Scientist: Let's go through a nanobody meant to bind Heart Stopper, an L18 ribosomal protein from the tomato group. What are the two chains?

Colleague: The target, which may be one domain of the protein, is MEPFTLDVFISKRFVSASITHRVTCKQVAVVGTNFKDIKAVLKSRSDIPACLSVGQILSDRAREADVYNASYTPRDRDKFVGKIRVVVQSLIDNGIDIKVYLD
The starting nanobody is EVQLQESGGGLVQAGGSLRLSCAASGRTSSLYFMGWFRQAPGKEREFVAEITLSSGSTYYADSVKGRFTISRDNAKNTVYLQMNSLKPEDTAVYYCAALEKYSGDYDYWGQGTQVTVSS

Co-folded model of the target and the binder:
């Protein structure tokens, strides 16, 4: 099991994602479209372009922290569609090895 | 505004095949995904399959992997669901749905087409 976990939160108002060390619970990378610095550069906060950007920015921040892989466990398999899948695939496309565990 | 029209549903024996079609009309240029969902009587609607219109990348529910194939014809604004090796548990109303890039949600839904698989 990977030492880092990916958490994704999606609402009508924003998209956010974080990578956390599983054992210490230390957040090693985070991005949200509701963050001040992110709102300044994105025209929208919860559409598909926003999801792609969250993945790209989080991948950059993960690499700055020397993190190159994480695990993701969706709460419900039917929820690994749409925006969540875009965020996870964007991370993979930008070089972070995400292992998706379906229950 | 996008309208979705499903076709191809019907009655088929177990082990048989059906091909569903979903034609999109209206303002289709900003659609990012199209997909299929299904709902059996007394159950919650569940995801079946999804395709990224620009790339053709696909994703399937575990219950249909290897049996169902989603495909697209972008020139016709149409997606298809080829359903093979059908089982009685596949019996449901099948809904086509589309996700618009700038809403980020599956906002457009067809009326549904009944698929009934008999033993």
């Amino acid at each position: 099991m990977e030492p880092f976990t990916l958490d994704v939160f999606i609402s009508k108002r924003f998209v956010s994602a974080s990578i956390t060390h599983r054992v210490t619970c230390k957040q090693v990378a985070v991005v949200g479209t509701n963050f001040k610095d992110i709102k300044a550069v994105l025209k929208s906060r919860s559409d598909i372009p926003a999801c792609l950007s969250v993945g790209q920015i989080l991948s950059d921040r993960a690499r700055e922290a020397d993190v190159y892989n994480a695990s993701y466990t969706p709460r419900d398999r039917d929820k690994f569609v749409g925006k969540i899948r875009v965020v996870v695939q964007s991370l993979i496309d930008n070089g972070i090895d995400i292992k998706v565990y379906l229950d | 505004e996008v309208q979705l029209q499903e076709s191809g549903g019907g009655l088929v024996q177990a082990g048989g095949s059906l091909r569903l079609s979903c034609a999109a009309s209206g303002r289709t240029s900003s659609l990012y995904f199209m997909g299929w969902f299904r709902q059996a009587p007394g159950k919650e609607r569940e995801f079946v399959a999804e395709i990224t219109l620009s790339s053709g990348s696909t994703y399937y529910a575990d219950s249909v992997k290897g049996r169902f194939t989603i495909s697209r014809d972008n020139a016709k604004n149409t997606v298809y669901l080829q359903m093979n090796s059908l089982k009685p548990e596949d019996t449901a109303v099948y809904y086509c749905a589309a996700l618009e890039k700038y809403s980020g949600d599956y906002d457009y839904w067809g009326q549904g087409t009944q698929v009934t698989v008999s033993s």
Residues are numbered sequentially along each chain, so these aren't standard antibody numbers.

Scientist: Where does the binder sit?

Colleague: On a patch made from two stretches of the target: S46 to L52, and K79 to Q89. It mixes greasy residues (I48, P49, F80, V81, V86) with positive ones (K83, R85). In the starting model, binder residues Y32 and L99 rest on target I48, F33 and Y59 sit around target R85, and binder acids E50 and D105 face target R85 and K83. K101 pairs backbone to backbone with target I48.

Scientist: How is binding judged?

Colleague: By a model's own scoring of the interface: poses and outcomes are all computed, none measured, so whether any design truly binds is unknown. Each variant is built on the best design so far and replaces it only if it is predicted to bind better.

Scientist: First variant: E50V with L99M. Binder E50 hydrogen-bonds through its side chain to the backbone of target G82 and forms a salt bridge with target R85. L99 rests on target I48. Gain, loss or no change?

Colleague: Loss, by prediction. The model finds no placement it trusts for either new residue. Valine can't pair with R85's charge, which may be part of it, but the two mutations aren't separated.

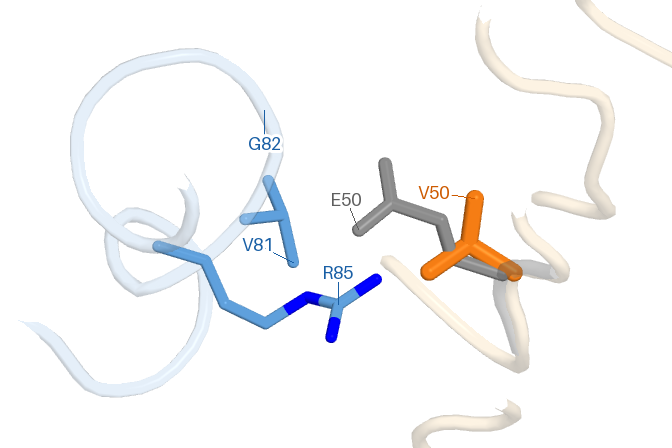
E50V, with the old side chain in gray, the new one in orange and target residues V81, G82 and R85 in blue; the variant is laid onto the earlier design's pose. Here and below, any dashes link polar atoms that lie close in one sampled model; only those that persist from model to model count as bonds in the text.

Scientist: Next, Y102Q. Binder Y102 only grazes target D47 and P49. True or false: this variant would outperform the best design so far?

Colleague: False, it is predicted to underperform. Q102 has no reliable pose, so no contacts can be read. Perhaps glutamine misses the tyrosine's broad ring beside P49.

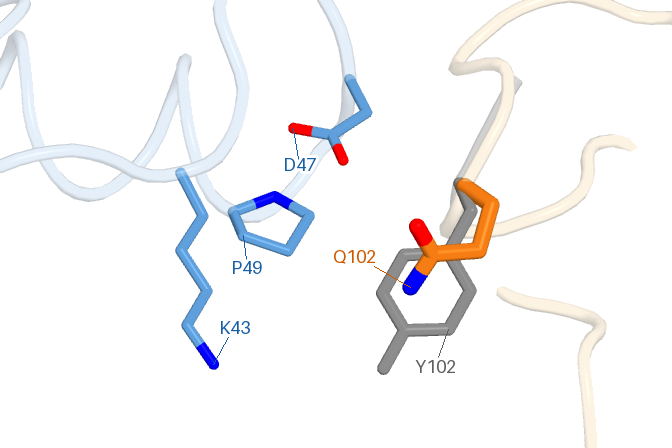
Y102Q, with target residues K43, D47 and P49.

Scientist: Then Y102W with G104Y. Y102 is as before, and binder G104 lightly meets target D47, I48 and K83. Worth pursuing?

Colleague: No, the pair is expected to bind worse. Neither new side chain is placed with confidence. Two bulky rings may be too much for this part of the loop, though nothing here says which one matters.

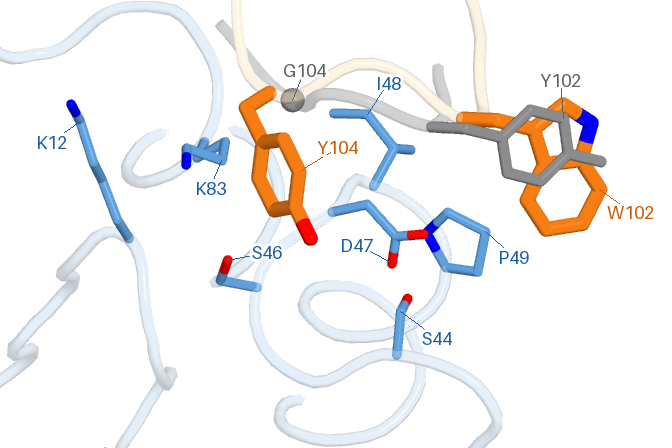
G104Y and Y102W, with target residues K12, S44, S46, D47, I48, P49 and K83.

Scientist: What about T58K? Binder T58 just brushes target R85. Gain or loss?

Colleague: A predicted loss. The lysine's position is uncertain, but a positive charge near R85, also positive, would plausibly be repelled.

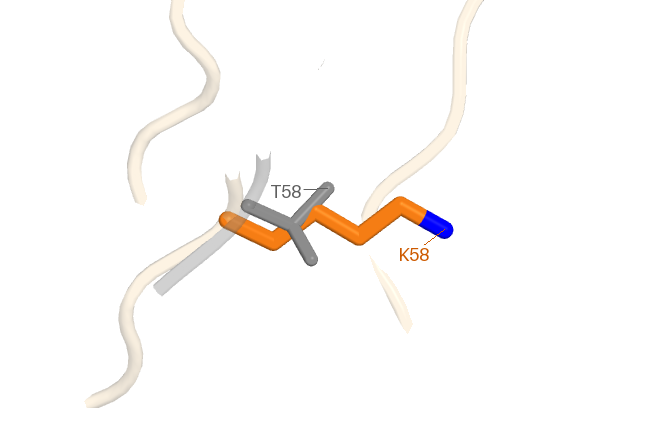
T58K; no target residue is close enough to be drawn.

Scientist: E50Y with S103Y. E50 still bonds to the G82 backbone and pairs with R85; binder S103 lightly touches target S46 and K83. True or false: it would come out ahead?

Colleague: False, the model expects it to fall behind. Neither tyrosine gets a dependable pose. As with E50V, the acid facing R85 is gone, a likely cost, but S103Y could share the blame.

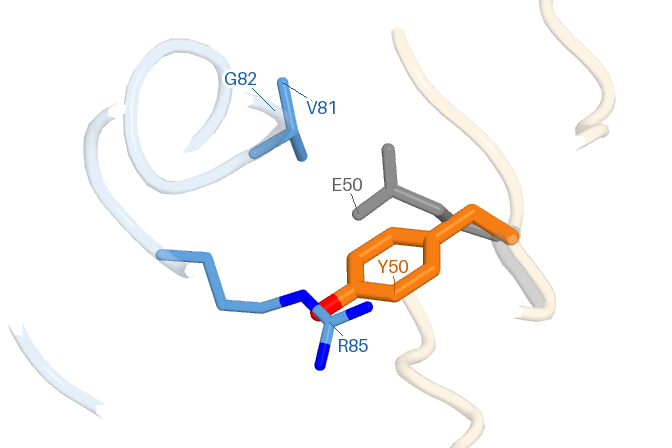
E50Y, laid onto the earlier design's pose, with target residues V81, G82 and R85.

Scientist: Y59T with G104Y. Binder Y59 lies against target F80, V81 and R85, while G104 has only its light contacts with D47, I48 and K83. Is it worth taking forward?

Colleague: Not on these predictions; it binds worse. Both new residues are poorly resolved. Threonine is small and has no ring to cover F80, which may hurt, but G104Y has again come along with another change.

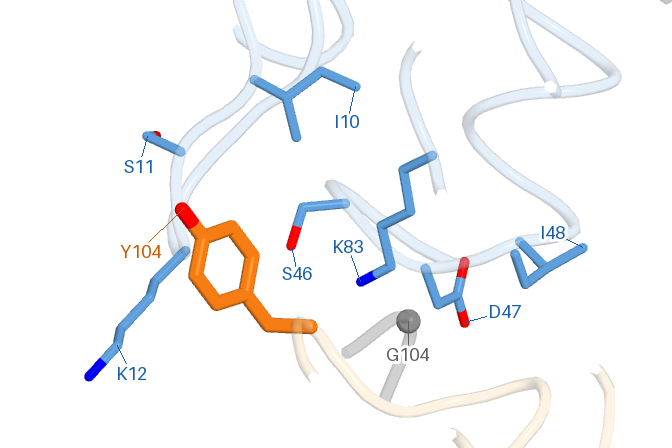
G104Y, with target residues I10, S11, K12, S46, D47, I48 and K83.

Scientist: S57R, on its own. Binder S57 only skims target R85. Gain, loss or no change?

Colleague: Gain, as modelled. R57 lies along target Q89 and forms a salt bridge with target D93. The likely reason is its longer, positively charged side chain, which reaches an acid that serine can't. The best design so far now carries R57.

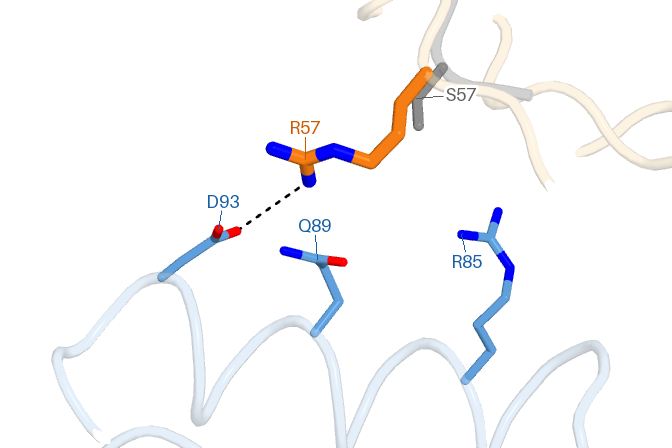
S57R, with target residues R85, Q89 and D93.

Scientist: On that design, D105W. Binder D105 forms a salt bridge with target K83. True or false: the tryptophan variant would do better?

Colleague: False, and by a wide margin: it is predicted to be far worse. W105 has no trustworthy pose. Tryptophan carries no charge to answer K83, which is probably much of the problem.

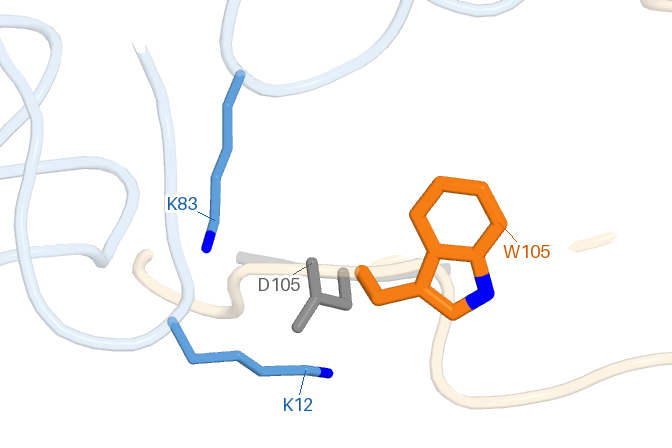
D105W, laid onto the earlier design's pose, with target residues K12 and K83.

Scientist: Y32I with G104T. Binder Y32 rests on target I48; G104 makes only slight contact with D47, I48 and K83. Should it be pursued?

Colleague: No, the model ranks it far worse. Neither replacement settles into a clear position. Isoleucine is greasy but lacks an aromatic ring, so the ring may be what counts at 32, though G104T clouds that.

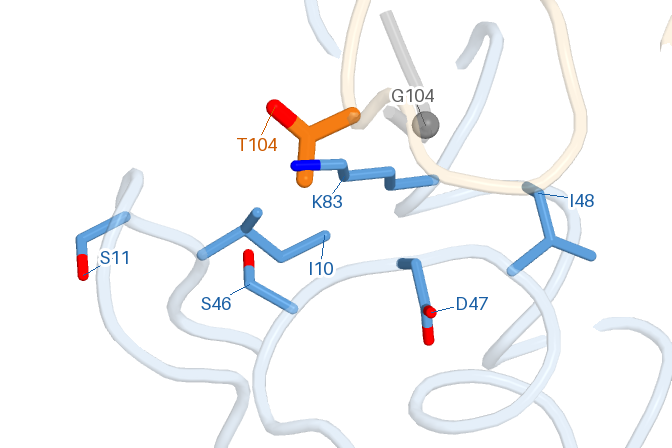
G104T, laid onto the earlier design's pose, with target residues I10, S11, S46, D47, I48 and K83.

Scientist: R57S with L99E, which puts the original serine back. R57 holds target Q89 and D93, and L99 sits on target I48. Gain or loss?

Colleague: Loss, in the model's view. The whole binder docks differently: E99 forms a salt bridge with target R22, and S57 merely grazes target N69. A charged residue suits greasy I48 poorly, which may be why the old pose is abandoned. Losing R57 could matter too.

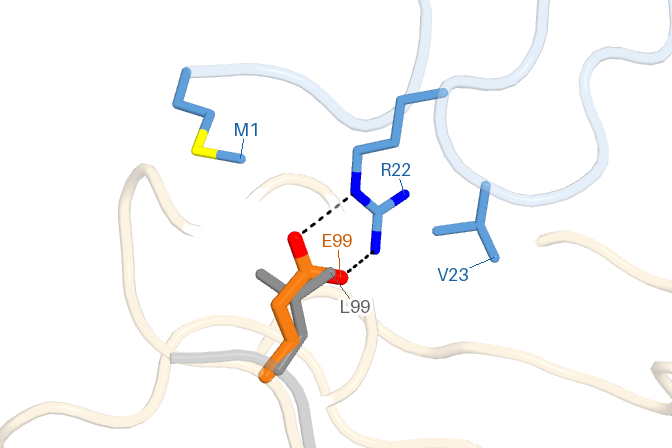
L99E, with the old binder laid onto the new pose and target residues M1, R22 and V23.

Scientist: Y102F, then. In the current design, Y102 rests on target P49. True or false: it would outperform?

Colleague: False, it is predicted to be far worse. That is a large drop for removing one hydroxyl group, and with F102 lacking a confident position, the contacts don't explain it.

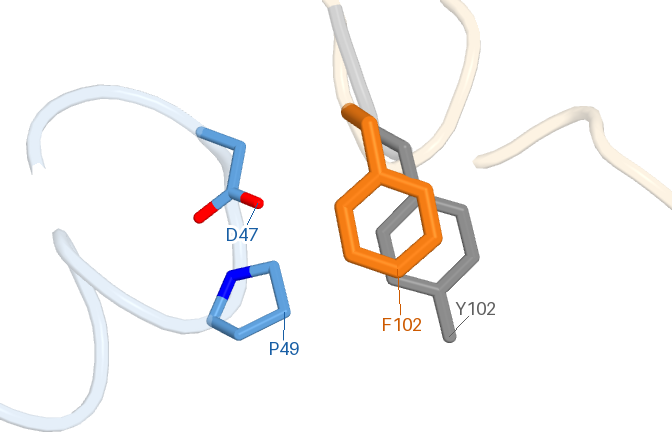
Y102F, laid onto the earlier design's pose, with target residues D47 and P49.

Scientist: Y32K alone. Y32 is still the residue on target I48. Worth pursuing for binding?

Colleague: No, its computed binding is far worse. The lysine can't be placed reliably. It swaps an aromatic ring for a charged chain beside a greasy residue, a likely mismatch, and this time no other mutation confuses the reading.

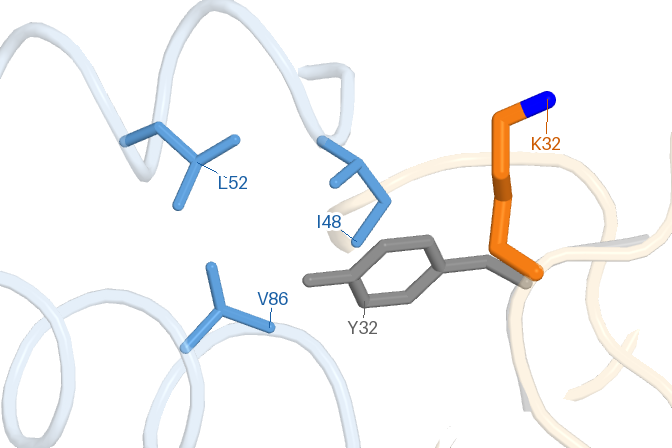
Y32K, laid onto the earlier design's pose, with target residues I48, L52 and V86.

Scientist: Y59E with D105E. Y59 covers target F80 and R85, and D105 pairs with target K83. Gain, loss or no change?

Colleague: A large predicted loss. Neither glutamate has a pose to rely on. D105E keeps the negative charge, so losing the ring against F80 is the easier suspect, but the variant can't prove it.

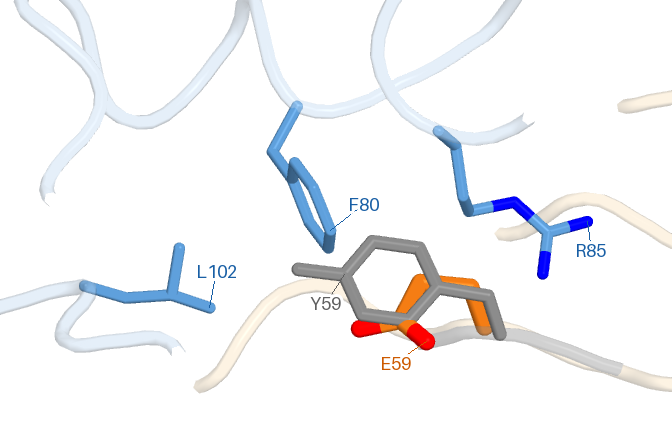
Y59E, with target residues F80, R85 and L102.

Scientist: I51W with Y59F. Binder I51 has no steady contact with the target; Y59 touches F80 and R85. True or false: this one would beat the best design so far?

Colleague: True, it is predicted to outperform it. F59 keeps the same partners, F80 and R85, and W51 still has no steady contact. Phenylalanine preserves the aromatic ring, but the contacts don't show where the improvement comes from or which mutation brings it. Both W51 and F59 are carried forward, alongside R57.

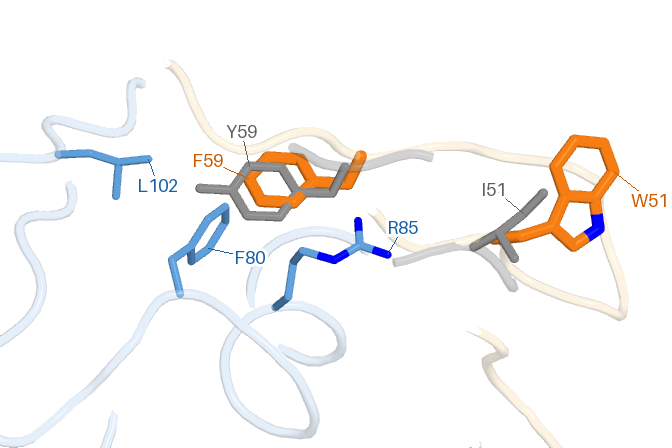
Y59F and I51W, with target residues F80, R85 and L102.

Scientist: E50D with Y102K. E50 has its salt bridge with target R85, and Y102 leans on target P49. Is that worth pursuing?

Colleague: Yes, it is expected to bind better. D50 keeps the salt bridge with R85, and K102 lightly touches target D47. Elsewhere, the backbone of S103 gains a hydrogen bond to target K83, while K101's side chain no longer rests on I48. Lysine's positive charge near acidic D47 may help, but the two mutations can't be credited separately. The best design so far now has D50 and K102 as well.

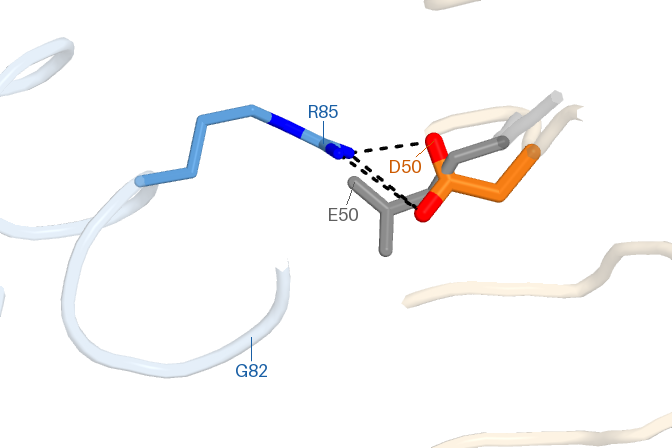
E50D, with target residues G82 and R85.

Scientist: F33L with K101L. Binder F33 fills in against target G82, R85 and V86, and K101 holds its backbone pairing with target I48. Gain or loss?

Colleague: Loss, and a big one by prediction. L101 keeps the backbone pairing and even adds side-chain contact with I48, but L33 only grazes R85. The smaller, ringless side chain at 33 is the likelier weak point, though that isn't isolated.

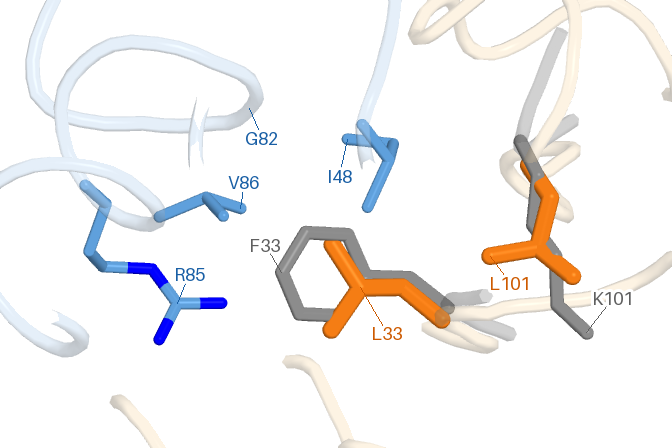
K101L and F33L, with target residues I48, G82, R85 and V86.

Scientist: F33H with F59D. F33 has those same three partners, and F59 covers target F80 and R85. True or false: it would do better?

Colleague: False, it is modelled as far worse. Neither residue has a dependable pose. Both mutations replace a greasy ring with something more polar, a plausible cause, but they can't be told apart.

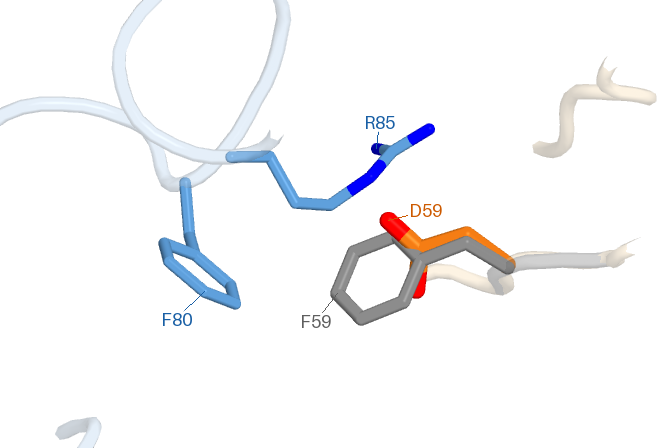
F59D, laid onto the earlier design's pose, with target residues F80 and R85.

Scientist: And Y32M? Y32 now rests on target V86 as well as I48. Worth pursuing?

Colleague: Not for binding, which is predicted to be far worse. M32 isn't confidently placed. Methionine is greasy and fairly long but has no ring, so greasiness alone doesn't seem to be enough here.

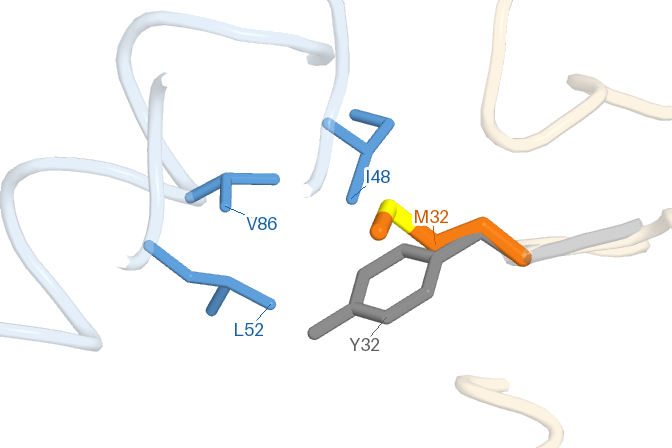
Y32M, laid onto the earlier design's pose, with target residues I48, L52 and V86.

Scientist: So which design is the overall best?

Colleague: The one carrying D50, W51, R57, F59 and K102. It is predicted to bind far better than the start, with moderate confidence in its interface. Its sequence is EVQLQESGGGLVQAGGSLRLSCAASGRTSSLYFMGWFRQAPGKEREFVADWTLSSGRTFYADSVKGRFTISRDNAKNTVYLQMNSLKPEDTAVYYCAALEKKSGDYDYWGQGTQVTVSS

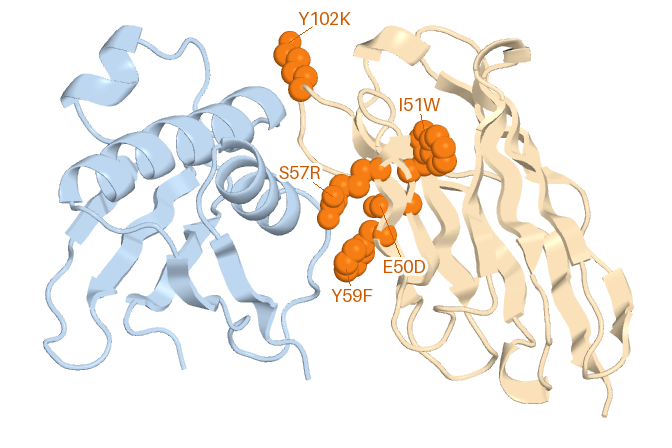
The whole final complex, with the target in pale blue, the binder in pale orange, and the side chains that differ from the start as orange spheres.

Scientist: What does this target want from a binder?

Colleague: The predictions favor aromatic rings over its greasy patches. Tyrosine at 32, against I48 and V86, is the clearest case: isoleucine, lysine and methionine all fare far worse, the last two as single changes. Phenylalanine at 33 looks similar, though both of its replacements came with other mutations. At 59, tyrosine or phenylalanine fits over F80 and R85, while variants with threonine, glutamate or aspartate there all lose.

Scientist: And the charges?

Colleague: Put acids opposite the target's positive residues. Position 50 favors glutamate or aspartate facing R85. D105 suits K83, and tryptophan there is costly; glutamate is untested on its own. At 57, arginine improves on serine. Its link to D93 isn't among the final model's main contacts, but its contact with Q89 is. Avoid a lysine at 58, close to R85.

Scientist: What about the long loop?

Colleague: Keep L99 greasy against I48, and keep the backbone pairing at K101, which even the leucine variant retains. Position 102 is harder to read: glutamine and phenylalanine lose alone and tryptophan loses in a pair, while lysine wins, but only alongside E50D. Bulk at 103 or 104 appears only in losing pairs, so small residues there are a cautious default, not a proven need.